# Designing a minibinder against a dioxygenase ferredoxin subunit

The starting design was a helical minibinder of 86 residues, set against the ferredoxin subunit of 3-phenylpropionate/trans-cinnamate dioxygenase from Actinomycetes. All structures and binding effects here were inferred by computation rather than observed.

Target: MTGISGNDGSSTGIRVASVDDIPEGEGIAISSDITGTEDDIAILRDDDGTCWALNDTCTHETASLAEGWVEDGDVECPLHSSRFNLRTGKVDGLPATRDTVPHRVEVRDGEVYLFPGERP

Starting design: GAVDVEGMSDREIRKAVRAQFRLMPKLRQRMMQFMAGFSFEERLEIYRLAYPFLAEISGENAENLSEERARELMEEFKRRVRRALQ

Predicted complex (target, then binder):
């Protein structure tokens, strides 16, 4: 077996969830054991149904962004309400001062495919 | 669907509840932390419970809510939620 396939996020993505398991306005955390990244990755579904991905740990204090409020292109951290842009990971609202890391996501036939480390 | 008399879907209820908590910063953080440990289905029920609760407390001075009062209100809301989700 010479080519890495299946869980290799660089070529086809990792199938991580059904989109139906992620309600609009909410998210789920994907374990770093699955993603191969240092931290877990949050899959976040905006009000328009679009899925996005950011590092799960809020940059201000330890909190899961997957447990935050997703609305109008941002996720709001549950601990201190820092806001991050879903597409860019940039801070949109204090108290966070460091951007988080976005990851590419595609939805194909109702399935969410994650490309860890690739920008949207 | 069984949209109620105000015509609000679950999404509309969620957005309205979230908007109201944003106007009450002493409650918002507590609410977000509280909800973070619940399942998706449980959060839907929490939003449905929050909608009338926020109407009940709309006479409170949300801008000037004391820390003590905010804690009391959040503890009352938590009790309602836990009872409803048992």
């Amino acid at each position: 077996m010479t080519g890495i396939s299946g869980n290799d996020g660089s070529s086809t993505g990792i199938r991580v969830a059904s989109v139906d398991d992620i309600p609009e306005g909410e998210g789920i955390a994907i374990s770093s054991d699955i993603t191969g990244t240092e931290d877990d990755i949050a899959i976040l579904r905006d009000d328009d149904g679009t899925c996005w991905a950011l590092n799960d740990t809020c940059t201000h204090e330890t909190a899961s962004l997957a447990e935050g409020w997703v609305e109008d292109g941002d996720v709001e951290c549950p601990l201190h309400s820092s806001r991050f842009n879903l597409r860019t990971g940039k801070v949109d609202g204090l108290p966070a001062t460091r951007d988080t890391v976005p990851h590419r996501v595609e939805v194909r036939d109702g399935e969410v495919y994650l490309f860890p480390g690739e920008r949207p | 669907g069984a949209v109620d008399v105000e015509g609000m879907s679950d999404r509309e209820i969620r957005k309205a509840v979230r908007a109201q908590f944003r106007l009450m910063p002493k409650l918002r953080q507590r609410m977000m932390q509280f909800m973070a440990g619940f399942s998706f289905e449980e959060r839907l029920e929490i939003y449905r419970l929050a909608y009338p609760f926020l109407a009940e407390i709309s006479g409170e001075n949300a801008e000037n809510l004391s820390e003590e009062r905010a804690r009391e209100l959040m503890e009352e809301f938590k009790r309602r939620v836990r009872r409803a989700l048992q």

The binder presented basic side chains to an acidic surface. From helix 1, Arg11, Arg14, Lys15, Arg18 and Arg22 reached the target's Glu24, Asp47, Glu71, Asp72 and Glu76. Helix 2 lay across target Trp69, Pro78 and Leu79, while helix 3 met target Pro23, Glu26 and Trp69. Each variant was made from, and compared with, the working design, the best one so far. Replacements always refer to the binder.

## Arg18Ile, Phe21Tyr and Ala36Glu

Arg18 hydrogen-bonded to the target backbone at Gly25 and Val70, rested on Trp69 and paired with Glu71. Phe21 grazed target Trp69, and loop residue Ala36 grazed target Glu67 and Pro78. The variant ranked far lower and had no reliable pose. Isoleucine cannot supply arginine's polar contacts, a plausible but unisolated cause.

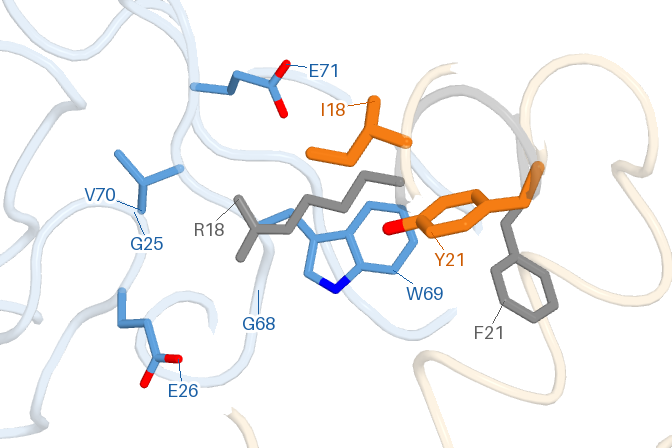
Arg18Ile and Phe21Tyr overlaid on the earlier pose near target Gly25, Trp69 and Glu71, with old side chains gray, new ones orange and target residues blue. Dashes in these pictures mark polar contacts in a single prediction; the description keeps to bonds found in a majority of the models.

## Lys15Ile

Lys15, in helix 1, formed salt bridges with target Asp47 and Asp72 and touched Glu71. Its replacement was predicted to improve binding and was kept. Ile15 packed against target Asp47, while binder Arg22 traded target Glu76 for Asp72, and Arg28 took over Arg18's bridge to target Glu71. Removing the lysine may have let nearby arginines pair more favorably.

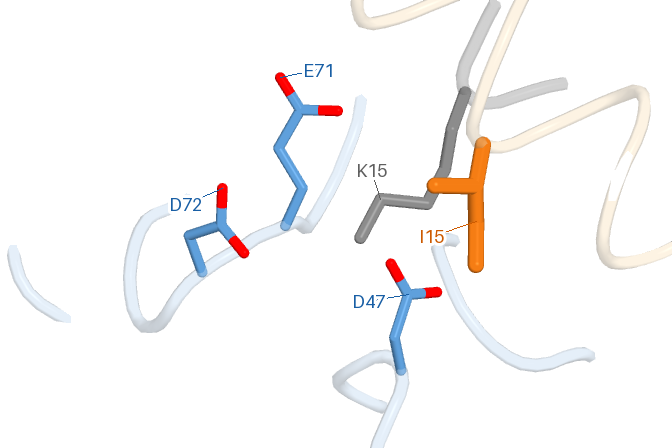
Lys15Ile beside target Asp47, Glu71 and Asp72.

## Arg22Asn, Arg28Tyr and Gln29Thr

Arg22 paired with target Glu71 and Asp72. In helix 2, Arg28 bridged target Glu71 and Glu76 and lay on Trp69, while Gln29 bonded to the backbone of target Leu79. The predicted effect was strongly negative. No dependable pose emerged, perhaps because this acidic patch lost its positive partners.

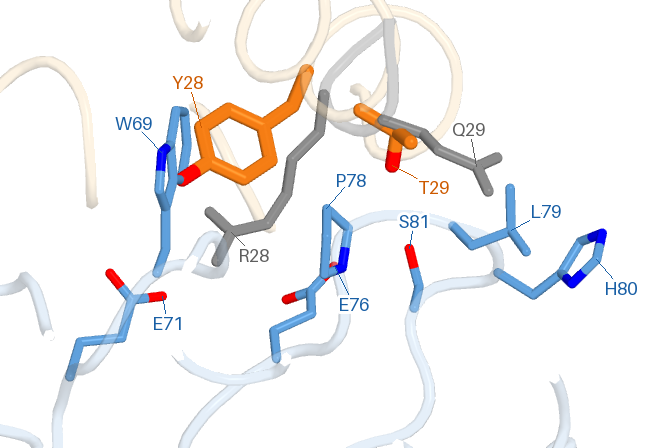
Arg28Tyr and Gln29Thr overlaid on the earlier pose near target Trp69, Glu76 and Leu79.

## Phe40Val and Arg43Glu

In helix 3, Phe40 rested on target Pro23 and Arg43 paired with target Glu26. This variant was predicted to bind much more weakly. Val40 still reached the proline, but Glu43 faced a like charge and the pose shifted. Repulsion was a likely contributor.

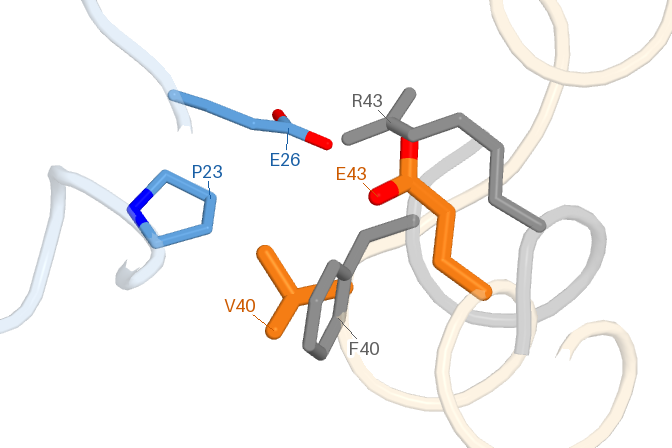
Phe40Val and Arg43Glu beside target Pro23 and Glu26.

## Arg18Lys and Arg22Leu

Arg18 held the target backbone at Gly25 and Val70, and Arg22 bridged target Glu71 and Asp72. The variant ranked far lower and could not be placed reliably. Lysine has a more limited hydrogen-bonding geometry than arginine and leucine has no charge, so either could have mattered.

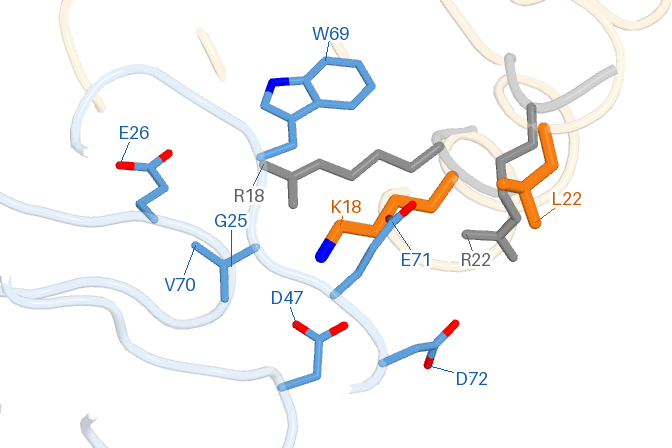
Arg18Lys and Arg22Leu overlaid on the earlier pose near target Gly25, Val70, Glu71 and Asp72.

## Arg14His

Arg14, in helix 1, formed a salt bridge with target Asp47. This replacement alone was predicted to impair binding severely, leaving the pose uncertain. Histidine, shorter and mostly neutral, probably could not sustain the bridge.

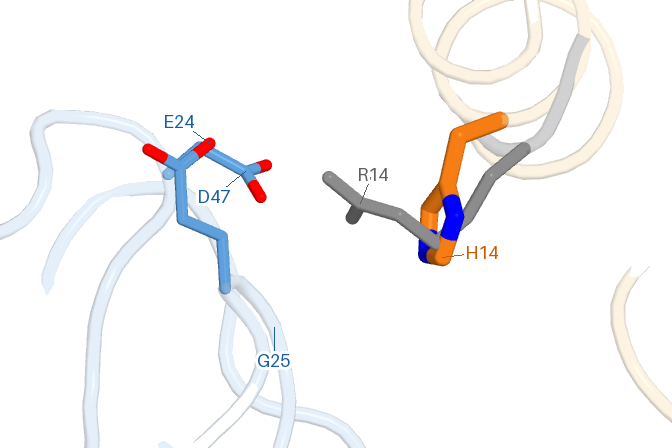
Arg14His overlaid on the earlier pose near target Glu24, Gly25 and Asp47.

## Phe21Met, Met35His and Phe40Leu

Phe21 lay against target Trp69, which Met35 only brushed, and Phe40 covered target Pro23. The variant ranked lower. Met21 and Leu40 preserved the packing, with Leu40 also reaching target Glu26, while His35 made only glancing contact. Binder Arg14, Arg22 and Arg28 each lost a salt bridge, which may have outweighed gains elsewhere.

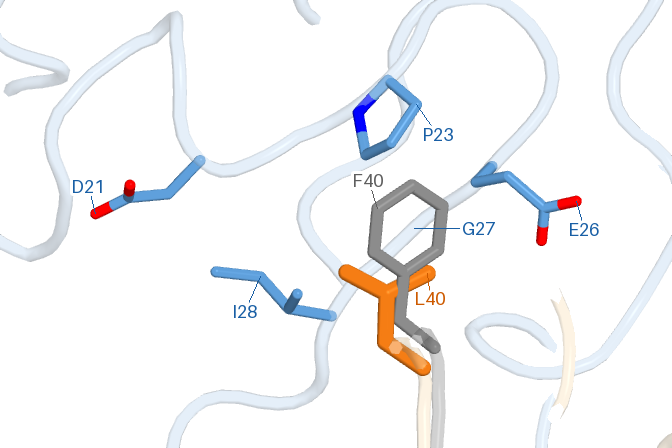
Phe40Leu near target Pro23 and Glu26, with the old binder overlaid on the new pose.

## Phe21Met and Met32Arg

Phe21 touched target Trp69, and Met32, in helix 2, nestled among target Trp69, Glu76 and Pro78. Predicted binding was much weaker, with no trustworthy pose. Met21 had allowed a pose before, so suspicion fell on placing charged Arg32 in a largely nonpolar site.

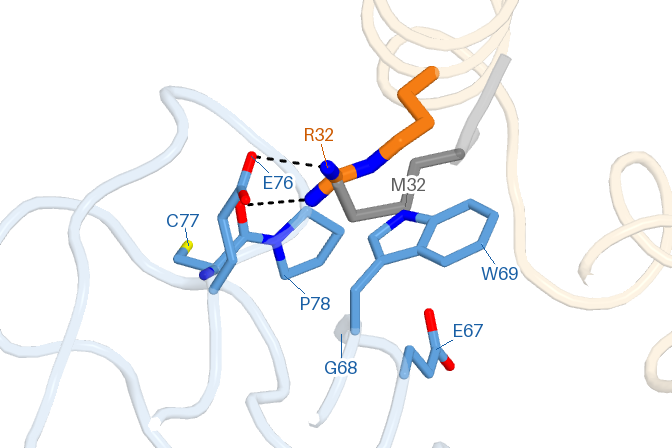
Met32Arg beside target Trp69, Glu76 and Pro78.

## Arg22Asn and Tyr47Ser

Arg22 paired with target Glu71 and Asp72, while Tyr47, in helix 3, skimmed target Trp69. Together the replacements had a strongly negative predicted effect, and the pose was unresolved. Lost charge and lost aromatic bulk may both have contributed.

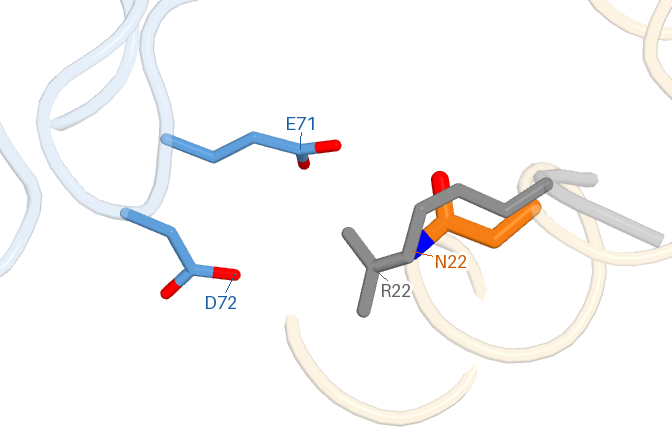
Arg22Asn overlaid on the earlier pose near target Glu71 and Asp72.

## Arg11Gln, Arg18Met and Met32Gln

Arg11 engaged target Glu24 and the Asp47 backbone. Arg18 bonded to target Gly25 and Val70 and, like Met32, leaned on target Trp69. The variant ranked far lower and lacked a credible pose, possibly because backbone bonding and nonpolar packing suffered together.

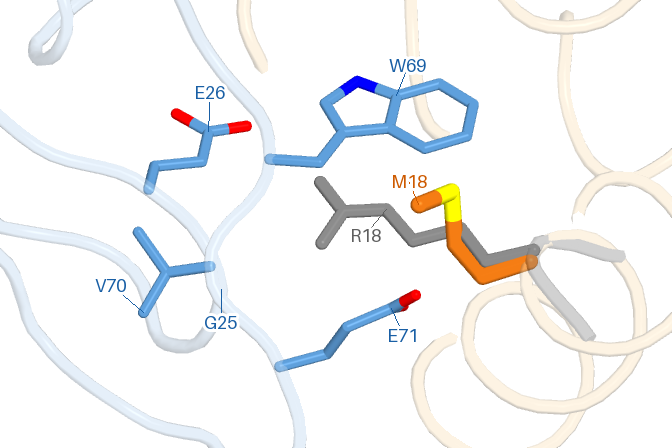
Arg18Met overlaid on the earlier pose near target Gly25, Trp69 and Val70.

## Leu23Lys and Phe40His

Leu23, in helix 1, had no consistent target contact, and Phe40 sat on target Pro23. The variant was predicted to bind more tightly and became the working design. His40 retained the packing and added a hydrogen bond to target Glu26, suggesting that a polar ring suited this spot. Lys23 made no lasting contact, though a contribution could not be excluded.

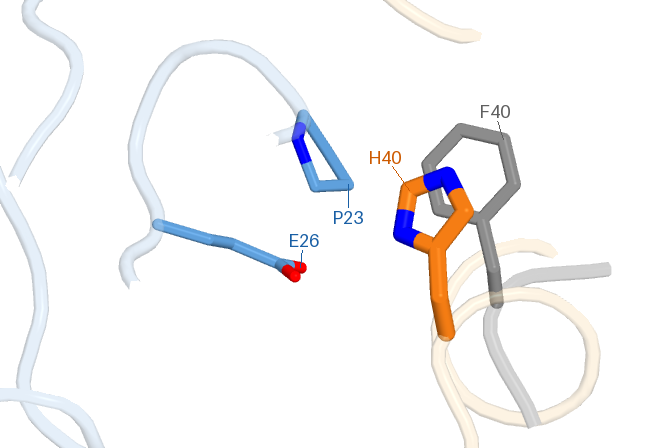
Phe40His beside target Pro23 and Glu26.

## Gln29Arg

Gln29 bonded to the target backbone at Leu79 and touched His80. The replacement was predicted to impair binding greatly. Arg29 still touched target His80 but lost the backbone bond, and binder Arg28, Met32 and Gln33 also lost contacts. Despite new contacts elsewhere, the longer, charged side chain may have unsettled helix 2.

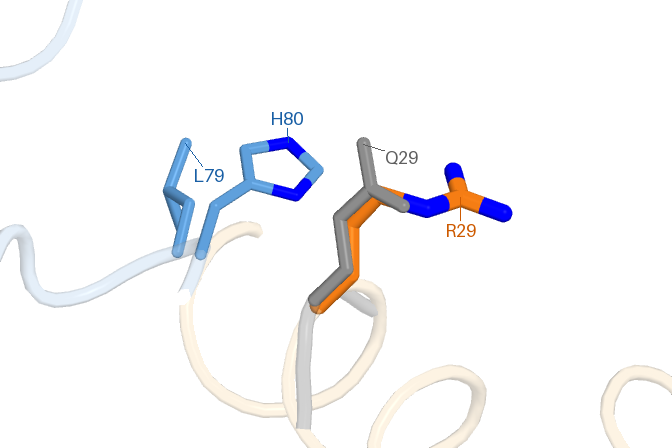
Gln29Arg near target Leu79 and His80, with the old binder overlaid on the new pose.

## Arg11Asn, Arg30Phe and Ala36Met

Arg11 engaged target Glu24 and the Asp47 backbone, whereas Arg30 and Ala36 had no persistent target contacts. The variant ranked higher, and all three replacements were carried forward. Asn11 hydrogen-bonded to target Glu24, Met36 packed against target Pro78, and Phe30 found no regular partner.

Binder Arg14 also gained contacts with target Glu24, and Arg18 a bridge to target Glu26, although Gln29 and Gln33 each lost a backbone bond. Added nonpolar packing and a better seated helix 1 could explain the gain, but no replacement was tested alone.

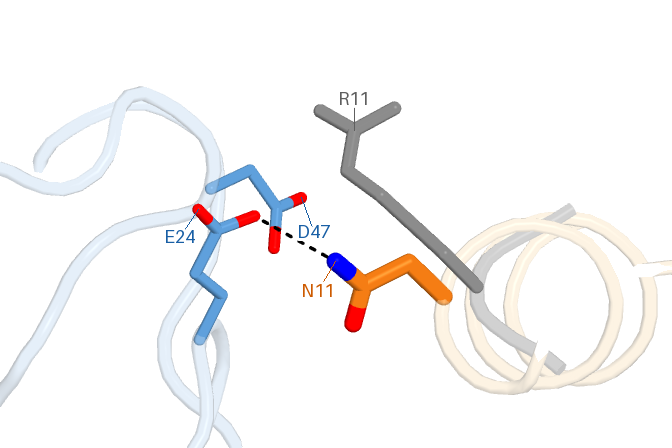
Arg11Asn beside target Glu24 and Asp47.

## Arg22Lys

Arg22 now paired only with target Glu71. The predicted effect of lysine was negative. Lys22 touched that glutamate but bridged to target Asp72 instead, and binder Arg14 lost its hold on target Glu24 and Asp47. Charge alone apparently did not substitute for arginine's geometry.

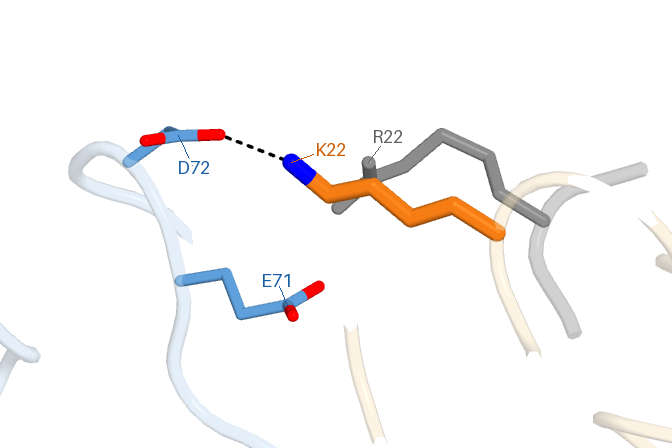
Arg22Lys beside target Glu71 and Asp72.

## Arg18Lys, His40Leu and Tyr47Leu

Arg18 contacted target Gly25, Glu26, Trp69 and Val70. His40 lay on target Pro23 and Glu26 and bonded to the Gly27 backbone, while Tyr47 hydrogen-bonded to target Glu26 and Trp69. The variant was predicted to bind more weakly. Of Arg18's polar contacts, Lys18 kept only the bond to target Gly25, and neither leucine side chain could hydrogen-bond. A thinner polar network was the likely cost.

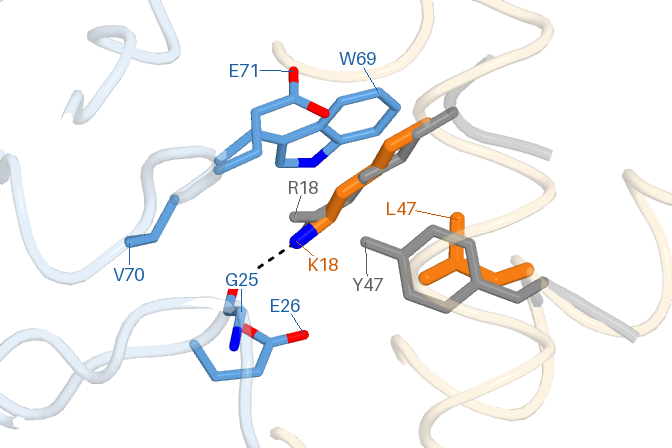
Arg18Lys and Tyr47Leu beside target Gly25, Glu26, Trp69 and Val70.

## Arg18Met, Met32Gln and Gln33Asn

Arg18 made those same contacts, Met32 sat among target Trp69, Glu76 and Pro78, and Gln33 packed against target Leu79 and bonded to its backbone. The variant ranked far lower, without a reliable pose. This echoed the earlier variant containing Met18 and Gln32, but again did not separate their effects.

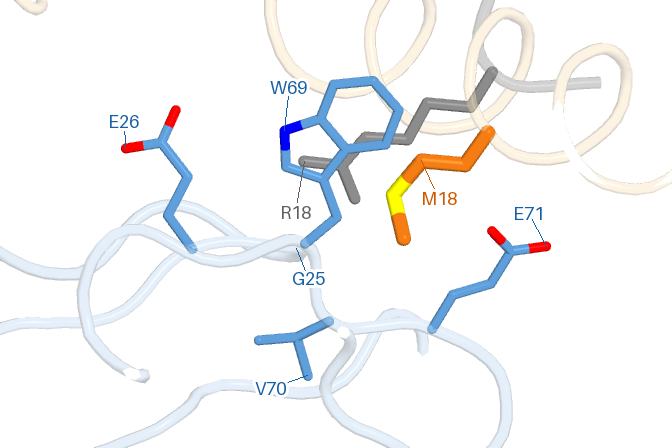
Arg18Met beside target Gly25, Glu26, Trp69 and Val70.

## Arg22Asn

Arg22, the partner of target Glu71, was this time changed to asparagine alone. The replacement was predicted to impair binding. A neutral hydrogen bond replaced the salt bridge, and binder Arg14 again let go of target Glu24 and Asp47, suggesting that Arg22 helped position helix 1.

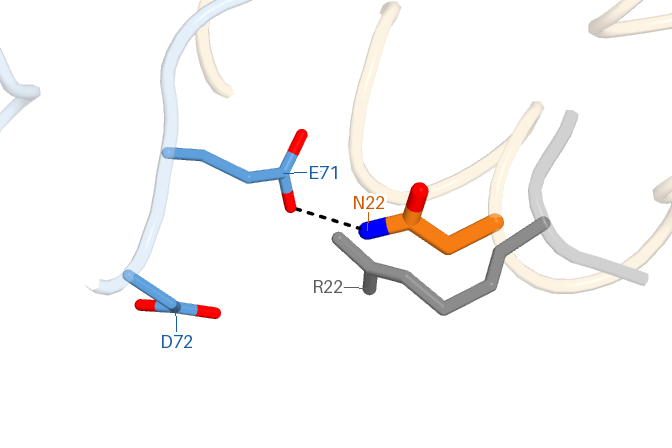
Arg22Asn beside target Glu71 and Asp72.

## The final design

The best design carried Arg11Asn, Lys15Ile, Leu23Lys, Arg30Phe, Ala36Met and Phe40His. It ranked far higher than the start, and its interface was confidently predicted.

Final design: GAVDVEGMSDNEIRIAVRAQFRKMPKLRQFMMQFMMGFSHEERLEIYRLAYPFLAEISGENAENLSEERARELMEEFKRRVRRALQ

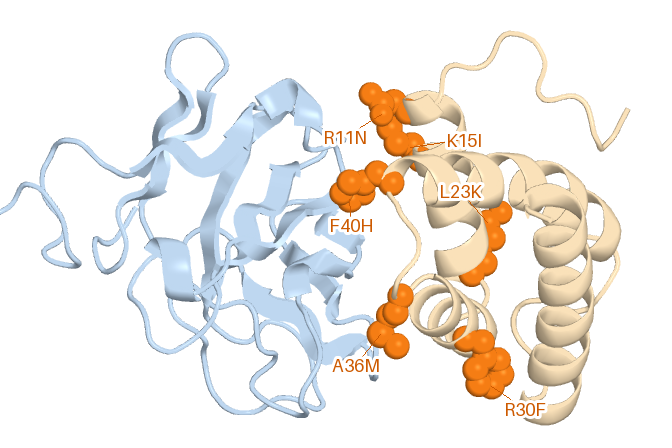
The final complex, with the target pale blue, the binder pale orange and side chains differing from the start as orange spheres.

## What this target wants

The predictions favored arginines at binder positions 14, 18, 22 and 28, facing the target's carboxylates and exposed backbone, and at 43, beside target Glu26. Single replacements supported this at 14 and 22; elsewhere the evidence came from combinations. They also favored nonpolar packing over target Trp69 and Pro78, supplied by binder Phe21, Met31, Met32, Met35 and Met36. Hydrogen-bonding rings suited binder positions 40 and 47, and glutamine suited 29 and 33.

More positive charge was not always preferred: isoleucine outranked lysine at binder position 15, asparagine was accommodated at 11, and arginine was strongly disfavored at 29. The predictions also argued against shortening the key arginines and, less directly, against an acid at binder position 43 or a polar or charged side chain at 32.